# Reading a nanobody interface, edit by edit

A histidine, able both to donate and to accept hydrogen bonds, sits on one of the strands that form our site. The target is coenzyme PQQ synthesis protein D from Nitrospirota, and the binder is a nanobody.

Target sequence: MAADDFIVTLSNQEACMSHAVQVSKEDLMSLSLLVPKQRQDVHSTMLDWESVVLNLSTGRYYTLNPVGALIWNQCQGDRSLAEILESVCREFDVPADQAHRDLMELMRHLEEEGLLHIERR

Starting nanobody: QVQLVETGGGLVQPGGSLRLSCTASGFSSNAHFMTWYRQAPGKQRELVAVIFLADDKTNYTDSVRGRFTISRDNTKNMVYLQMNSLKPEDTAVYYCNVGPNSSWGQGTQVTVSS

Predicted starting complex, target first:
Amino acid sequence: MAADDFIVTLSNQEACMSHAVQVSKEDLMSLSLLVPKQRQDVHSTMLDWESVVLNLSTGRYYTLNPVGALIWNQCQGDRSLAEILESVCREFDVPADQAHRDLMELMRHLEEEGLLHIERR
Amino acid sequence: QVQLVETGGGLVQPGGSLRLSCTASGFSSNAHFMTWYRQAPGKQRELVAVIFLADDKTNYTDSVRGRFTISRDNTKNMVYLQMNSLKPEDTAVYYCNVGPNSSWGQGTQVTVSS
């Protein structure tokens, strides 16, 4: 079984702190209904601002860059994607619309790989 | 580049024990976990055991839980697999890994037969 590397790429990771959120009210309302939660058979650790996530059922593992690690650590079933998006924009200097697109792409990939589940409220 | 050398395999009767050792070199301080995988003929390589380097927490696939113990010696970059109560279905080539890393060693053969 091969180990898989999976890295979240957000533009301008080294840039300064970001400006106001530039995501439509309709998109924010949709994100507020989506709550991600890590699956029980997944284990992760953080080192040097990156996370490594291991799927214990498949034996595959993935690496997440600092932005992905921030997102992943908040996927505990207790906050929405809107709240997670806000934290990304607060901690990193990225345009909010790009952060939104990259967050959704990461959520799709993590769910496809069996690492988390997204519940709709 | 990571280099992995597995040793300690052999032929053993059912109910017996073996201790596998793995020497890992060439990995960066970015290592997060050490693992054992195994591959039986005609089957996919499967996870057997993992130890996480940040907290030494361990986990095992269900078929070996309670019989196998993973451990490490961080002063020597060594990882071990103590295998007790061996069964014929444990017959496989065993591989260690230090994650994240995509290269593999030659493995060590474990054969459990009467």

All structures and binding effects here are computed, and none is measured. Each design is compared with the baseline, the best design so far. Edited residues always belong to the binder, and numbering runs sequentially along each chain rather than by an antibody scheme.

## Design 1

Q: The starting nanobody has no reliable pose, so we cannot say what Ala54 in CDR2 touches. Does Ala54 to Leu make a better binder?

A: Yes, it is predicted to be better, and it becomes the baseline. Leu54 only grazes the target's Thr45 and Met46, too little contact to explain the gain.

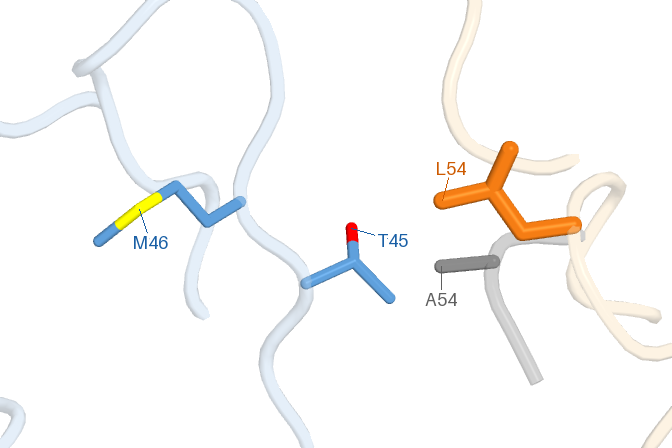
Ala54 to Leu beside the target's Thr45 and Met46, with the old side chain gray, the new one orange and target residues blue. Each close-up shows one of several predicted models, with close polar atoms joined by dashes; the text counts only contacts that most of the models share.

## Design 2

Q: Phe33 in CDR1 and Pro100 in CDR3 both rest on the target's Val52 and Tyr61, and Pro100 also on its Thr63. Would you expect Phe33 to Lys with Pro100 to Leu to help engagement?

A: No, the pair should hinder it severely. No dependable pose emerges. A charge on this greasy patch or a loosened loop could be responsible.

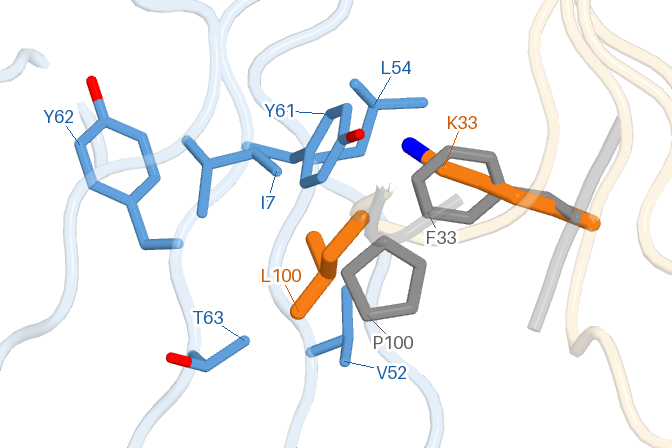
Phe33 to Lys and Pro100 to Leu, laid onto the earlier pose near the target's Val52, Tyr61 and Thr63.

## Design 3

Q: Phe52 in CDR2 lies against the target's His43 and Leu54. Does Phe52 to Tyr favour or disfavour binding?

A: It disfavours predicted binding. The pose becomes uncertain, perhaps because the added hydroxyl lengthens an already bulky side chain.

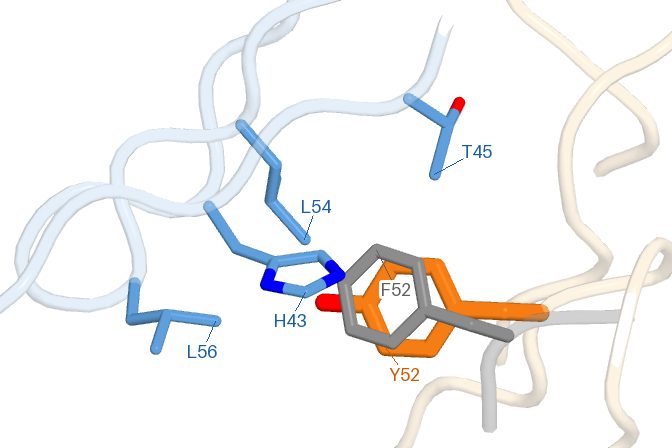
Phe52 to Tyr near the target's His43 and Leu54.

## Design 4

Q: Pro100 sits on the target's Val52, Tyr61 and Thr63. Is the Pro100 to Ser version a better binder than the baseline?

A: No, it is predicted to be far poorer, with no settled pose. Proline restrains the backbone and offers a nonpolar ring, and serine probably sacrifices both benefits.

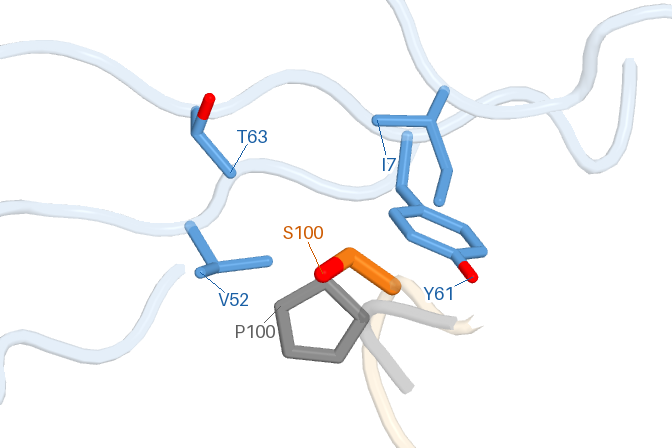
Pro100 to Ser, laid onto the earlier pose beside the target's Val52, Tyr61 and Thr63.

## Design 5

Q: Asn30 in CDR1 meets the target's Leu47, and Val50 in CDR2 meets its Leu54. Should Asn30 to Phe with Val50 to Met help engagement?

A: No, we expect a large setback. The binder cannot be placed reliably. Both side chains grow, so crowding is plausible at either position.

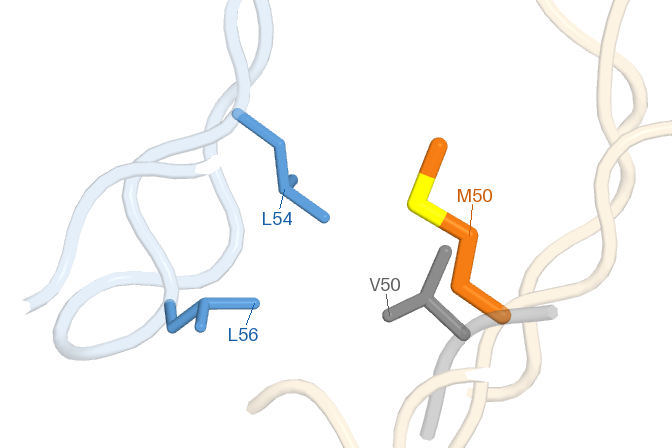
Val50 to Met near the target's Leu54 and Leu56.

## Design 6

Q: Phe52 contacts the target's His43 and Leu54, while the binder's Leu54 brushes the target's Thr45 and Met46. How do Phe52 to Gln and Leu54 to Gln affect binding?

A: The prediction stays about level, and the baseline stands. Gln52 hydrogen-bonds to the target's His43, Gln54 skims its Met46, and Pro100 leaves its Thr63. The new bond may offset lost packing.

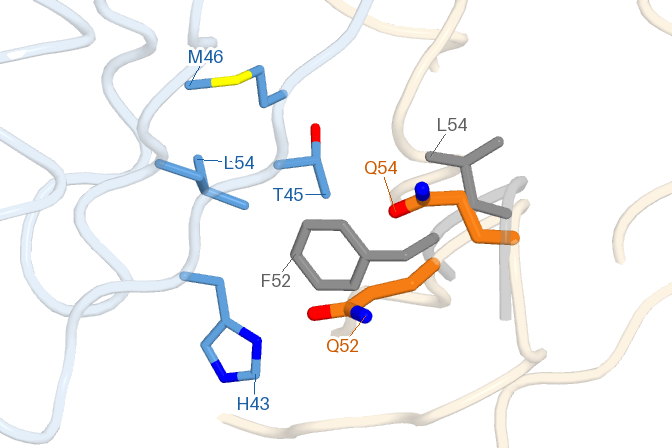
Phe52 to Gln and Leu54 to Gln by the target's His43, Thr45 and Met46.

## Design 7

Q: His32 in CDR1 hydrogen-bonds to the target's Thr45 and leans on its Leu47 and Val52. Pro100 covers the target's Val52, Tyr61 and Thr63. Do His32 to Tyr and Pro100 to Gly make a better binder?

A: No, the predicted binder is poorer, and its pose is unclear. Tyrosine may fit the histidine's niche badly, or glycine may slacken CDR3.

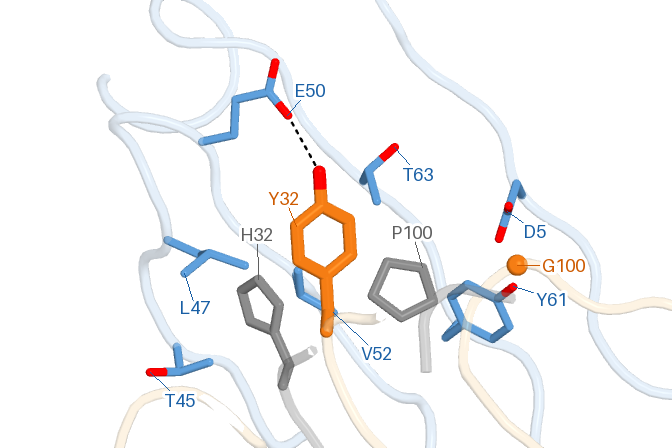
His32 to Tyr and Pro100 to Gly near the target's Thr45, Leu47, Val52 and Tyr61.

## Design 8

Q: The binder's Leu54 lightly touches the target's Thr45 and Met46, and Asn101 in CDR3 makes a backbone hydrogen bond to the target's Tyr61. Would you expect Leu54 to Phe with Asn101 to Gly to help?

A: No, they should hinder engagement. No trustworthy pose remains. Glycine can still make backbone bonds, so added flexibility or the bulk of Phe54 may be the cause.

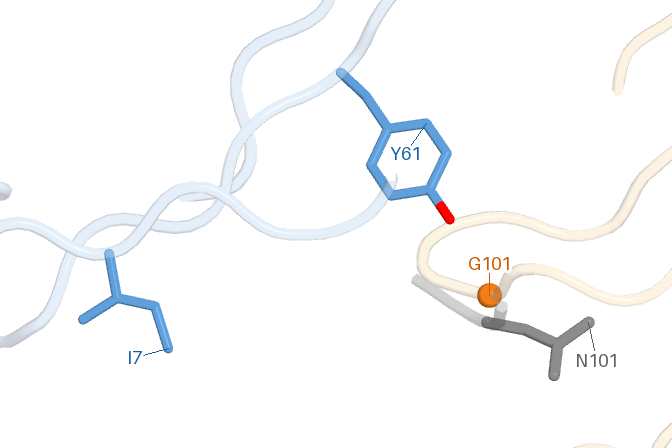
Asn101 to Gly near the target's Ile7 and Tyr61.

## Design 9

Q: Gly99 in CDR3 scarcely reaches the target's Tyr61. Does Gly99 to Leu favour or disfavour binding?

A: It strongly favours predicted binding and gives us a new baseline. Leu99 packs against that tyrosine, and the pose shifts: Phe33 leaves the target's Tyr61 and gains its Ser44, Thr45 and Leu54. Leucine probably covers the aromatic ring while letting Phe33 settle elsewhere.

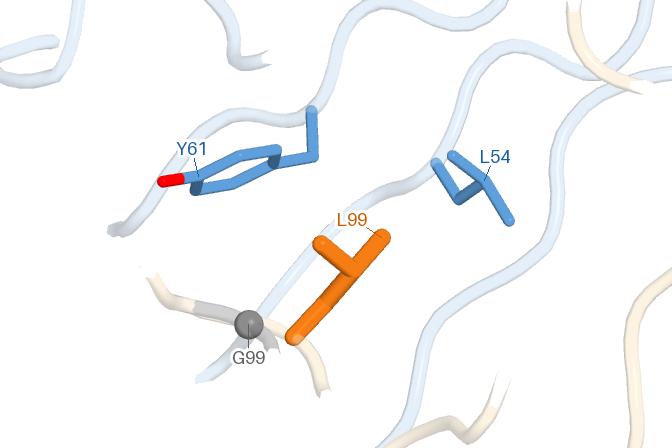
Gly99 to Leu beside the target's Leu54 and Tyr61.

## Design 10

Q: His32 now hydrogen-bonds to the side chain and backbone of the target's Thr45 and contacts its Met46, Leu47, Ser51 and Val52. Leu99 rests on the target's Tyr61. Do His32 to Phe and Leu99 to Phe improve on the baseline?

A: No, the predicted binder is much poorer, with no reliable placement. Phenylalanine cannot make histidine's side-chain hydrogen bonds, and it may be too large at position 99.

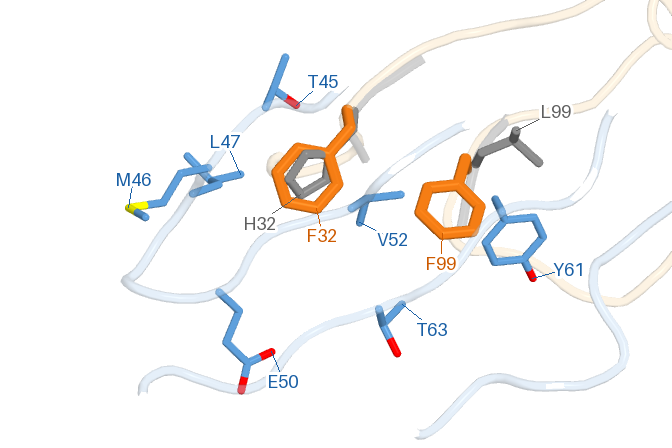
His32 to Phe and Leu99 to Phe, laid onto the earlier pose near the target's Thr45, Val52 and Tyr61.

## Design 11

Q: Phe52 lies on the target's His43 and Thr45, while Lys57 in CDR2 has no lasting contact. Should Phe52 to Asp with Lys57 to Arg help engagement?

A: Yes, they should help greatly, and both join the baseline. Asp52 hydrogen-bonds to the target's His43 and packs against its Thr45. Arg57 lies along that histidine and bonds to the backbone of the target's Ser44.

Phe33 also gains the target's His43, while His32 loses its Thr45 bonding and Met46 contact on the target. Polar partners seem to suit this strand, though we cannot divide the credit.

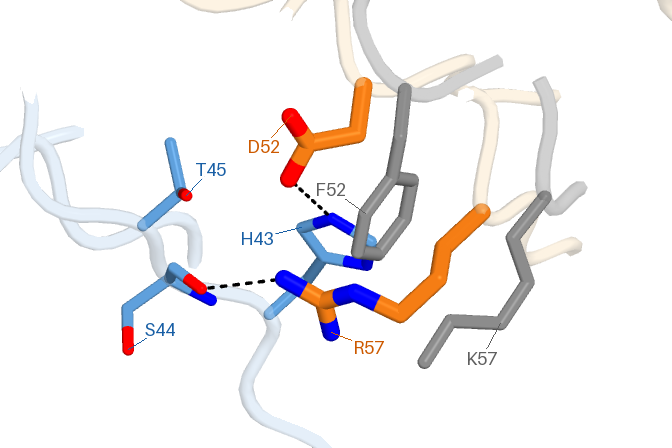
Phe52 to Asp and Lys57 to Arg around the target's His43, Ser44 and Thr45.

## Design 12

Q: Val50 packs against the target's Leu54. What does Val50 to Ile do to binding?

A: It disfavours binding in the model. Ile50 keeps that contact and adds the target's His43, but Phe33 loses the target's Leu54. The extra carbon probably crowds its neighbour.

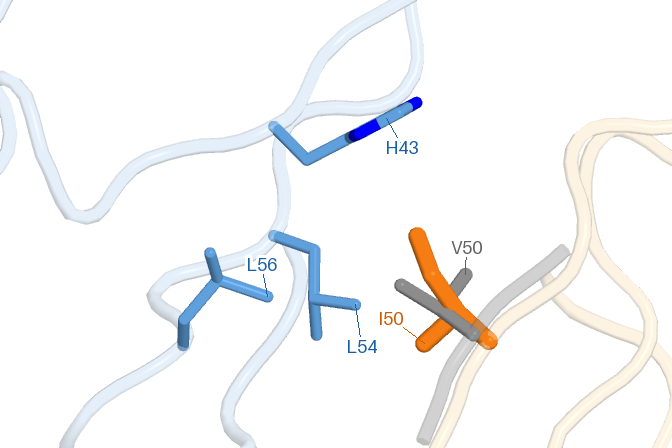
Val50 to Ile near the target's His43 and Leu54.

## Design 13

Q: Pro100 still rests on the target's Val52, Tyr61 and Thr63. Is the Pro100 to Tyr version a better binder?

A: No, it is predicted to be far poorer. Tyr100 keeps the target's Tyr61 and Thr63, cedes its Val52 to Leu99, and takes over from Asn101 in making a backbone bond to that tyrosine. Phe33 loses the target's Ser44, and framework Tyr37 stops packing on its Gly59. Again, proline seems to set the loop's shape.

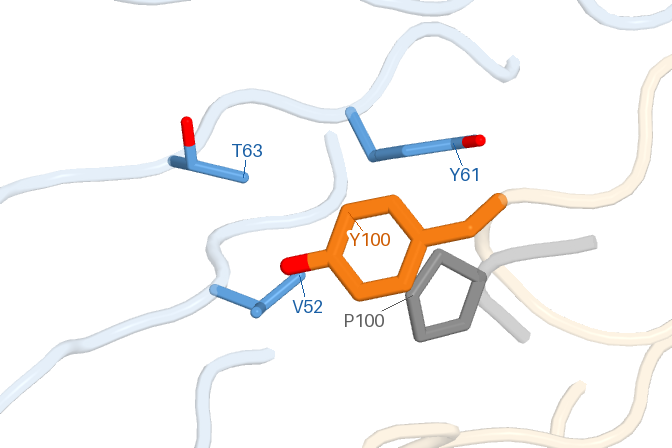
Pro100 to Tyr by the target's Val52, Tyr61 and Thr63.

## Design 14

Q: Arg57 lies along the target's His43 and bonds to its Ser44 backbone. Would you expect Arg57 to Leu to help engagement?

A: No, it should hinder it badly. Leu57 hardly reaches the histidine, the backbone bond is gone, and the binder's Asn59 loses its own bond to the target's His43. Arginine's reach and polar tip both appear to matter.

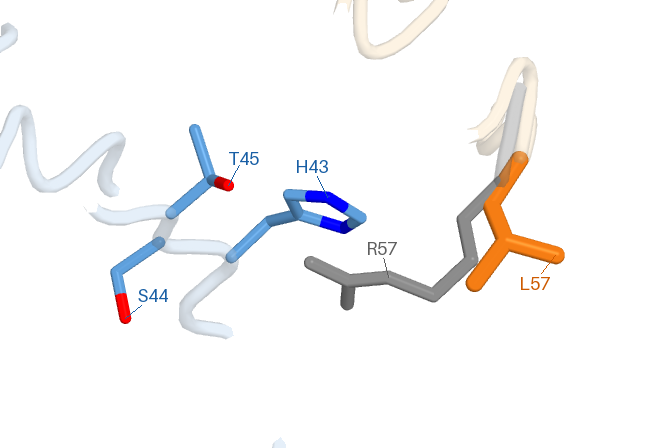
Arg57 to Leu near the target's His43 and Ser44.

## Design 15

Q: Val50 again sits against the target's Leu54. Does Val50 to Ala favour or disfavour binding?

A: It disfavours predicted binding. Ala50 only grazes that leucine, and Arg57 loses its bond to the target's Ser44, although the binder's Leu54 gains the target's Leu47. With isoleucine also poorer, valine seems the best fit for this space.

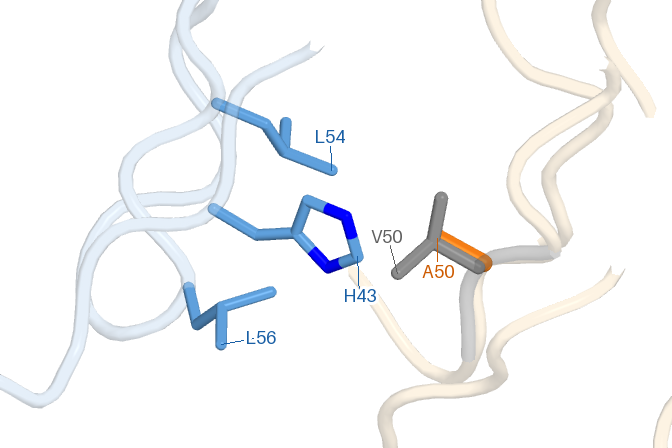
Val50 to Ala near the target's His43 and Leu54.

## Design 16

Q: Phe33 spans the target's His43, Ser44, Thr45, Val52 and Leu54. Does Phe33 to Thr make a better binder?

A: No, the prediction is poorer. Thr33 merely brushes the target's His43, Thr45 and Val52, and Asp52 loses its bond to the histidine. Val50 and the binder's Leu54 gain the target's His43 and Leu47 respectively, but apparently cannot replace a broad ring bridging the strands.

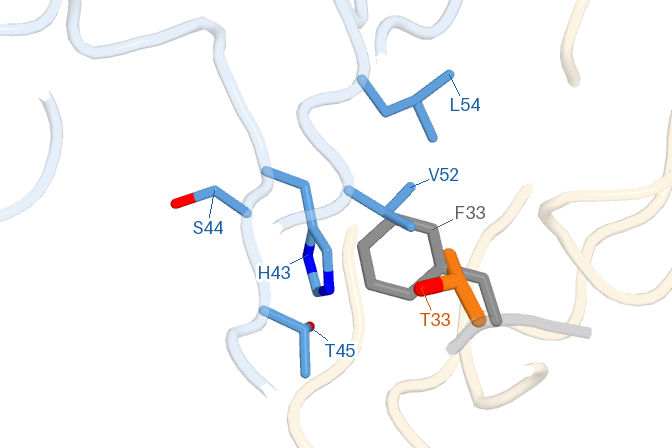
Phe33 to Thr near the target's His43, Thr45, Val52 and Leu54.

## Design 17

Q: Leu99 lies against the target's Tyr61. Should Leu99 to Phe on its own help engagement?

A: No, we expect it to hinder engagement sharply. Phe99 keeps the tyrosine and adds the target's Ile7 and Val52, and framework Arg45 and Trp104 reach the target's N-terminus. Yet Phe33, Asp52 and Pro100 lose the target's Ser44, Thr45 and Val52 respectively. The larger ring probably levers the binder away from its established contacts.

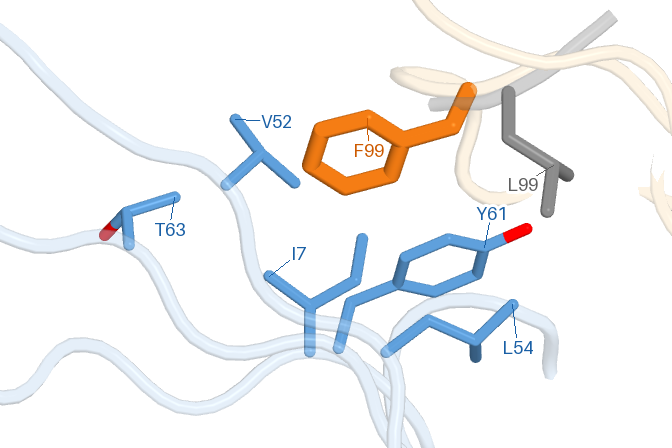
Leu99 to Phe near the target's Ile7, Val52 and Tyr61.

## What the target wants

The best overall is design 11, carrying Ala54 to Leu, Gly99 to Leu, Phe52 to Asp and Lys57 to Arg. It is predicted to bind far better than the start, with a confidently modelled interface.

Final nanobody: QVQLVETGGGLVQPGGSLRLSCTASGFSSNAHFMTWYRQAPGKQRELVAVIDLLDDRTNYTDSVRGRFTISRDNTKNMVYLQMNSLKPEDTAVYYCNVLPNSSWGQGTQVTVSS

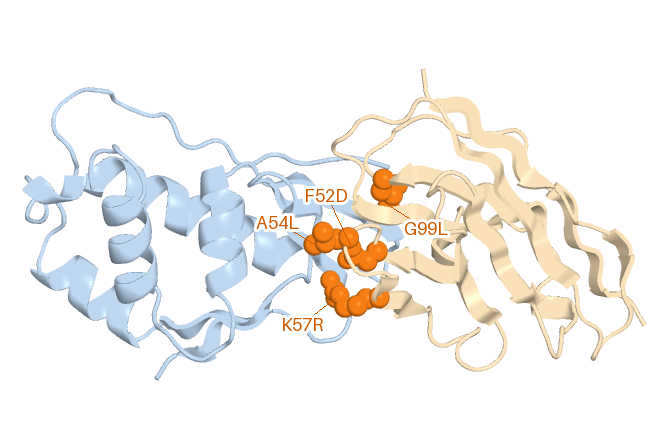
The final complex, with the target pale blue, the binder pale orange and side chains that differ from the start as orange spheres.

Around the target's His43 and Ser44, the predictions favour hydrogen-bonding partners, supplied by the binder's Asp52, Arg57 and Asn59. Across the target's Val52, Leu54 and Tyr61, they favour closely sized nonpolar side chains: a broad ring at binder position 33, valine at 50, leucine at 99 and proline at 100.

The binder's His32 bonds to the backbone of the target's Glu50, and Asn101 uses its own backbone to bond to the target's Tyr61, though neither is edited alone. The framework's Tyr37 and Leu47, never edited, both meet the target's Gly59.

The predictions argue against replacing Pro100, shrinking Phe33, resizing Val50, or putting leucine at 57 or phenylalanine at 99. Here, an added contact often comes at the cost of those its neighbours already make.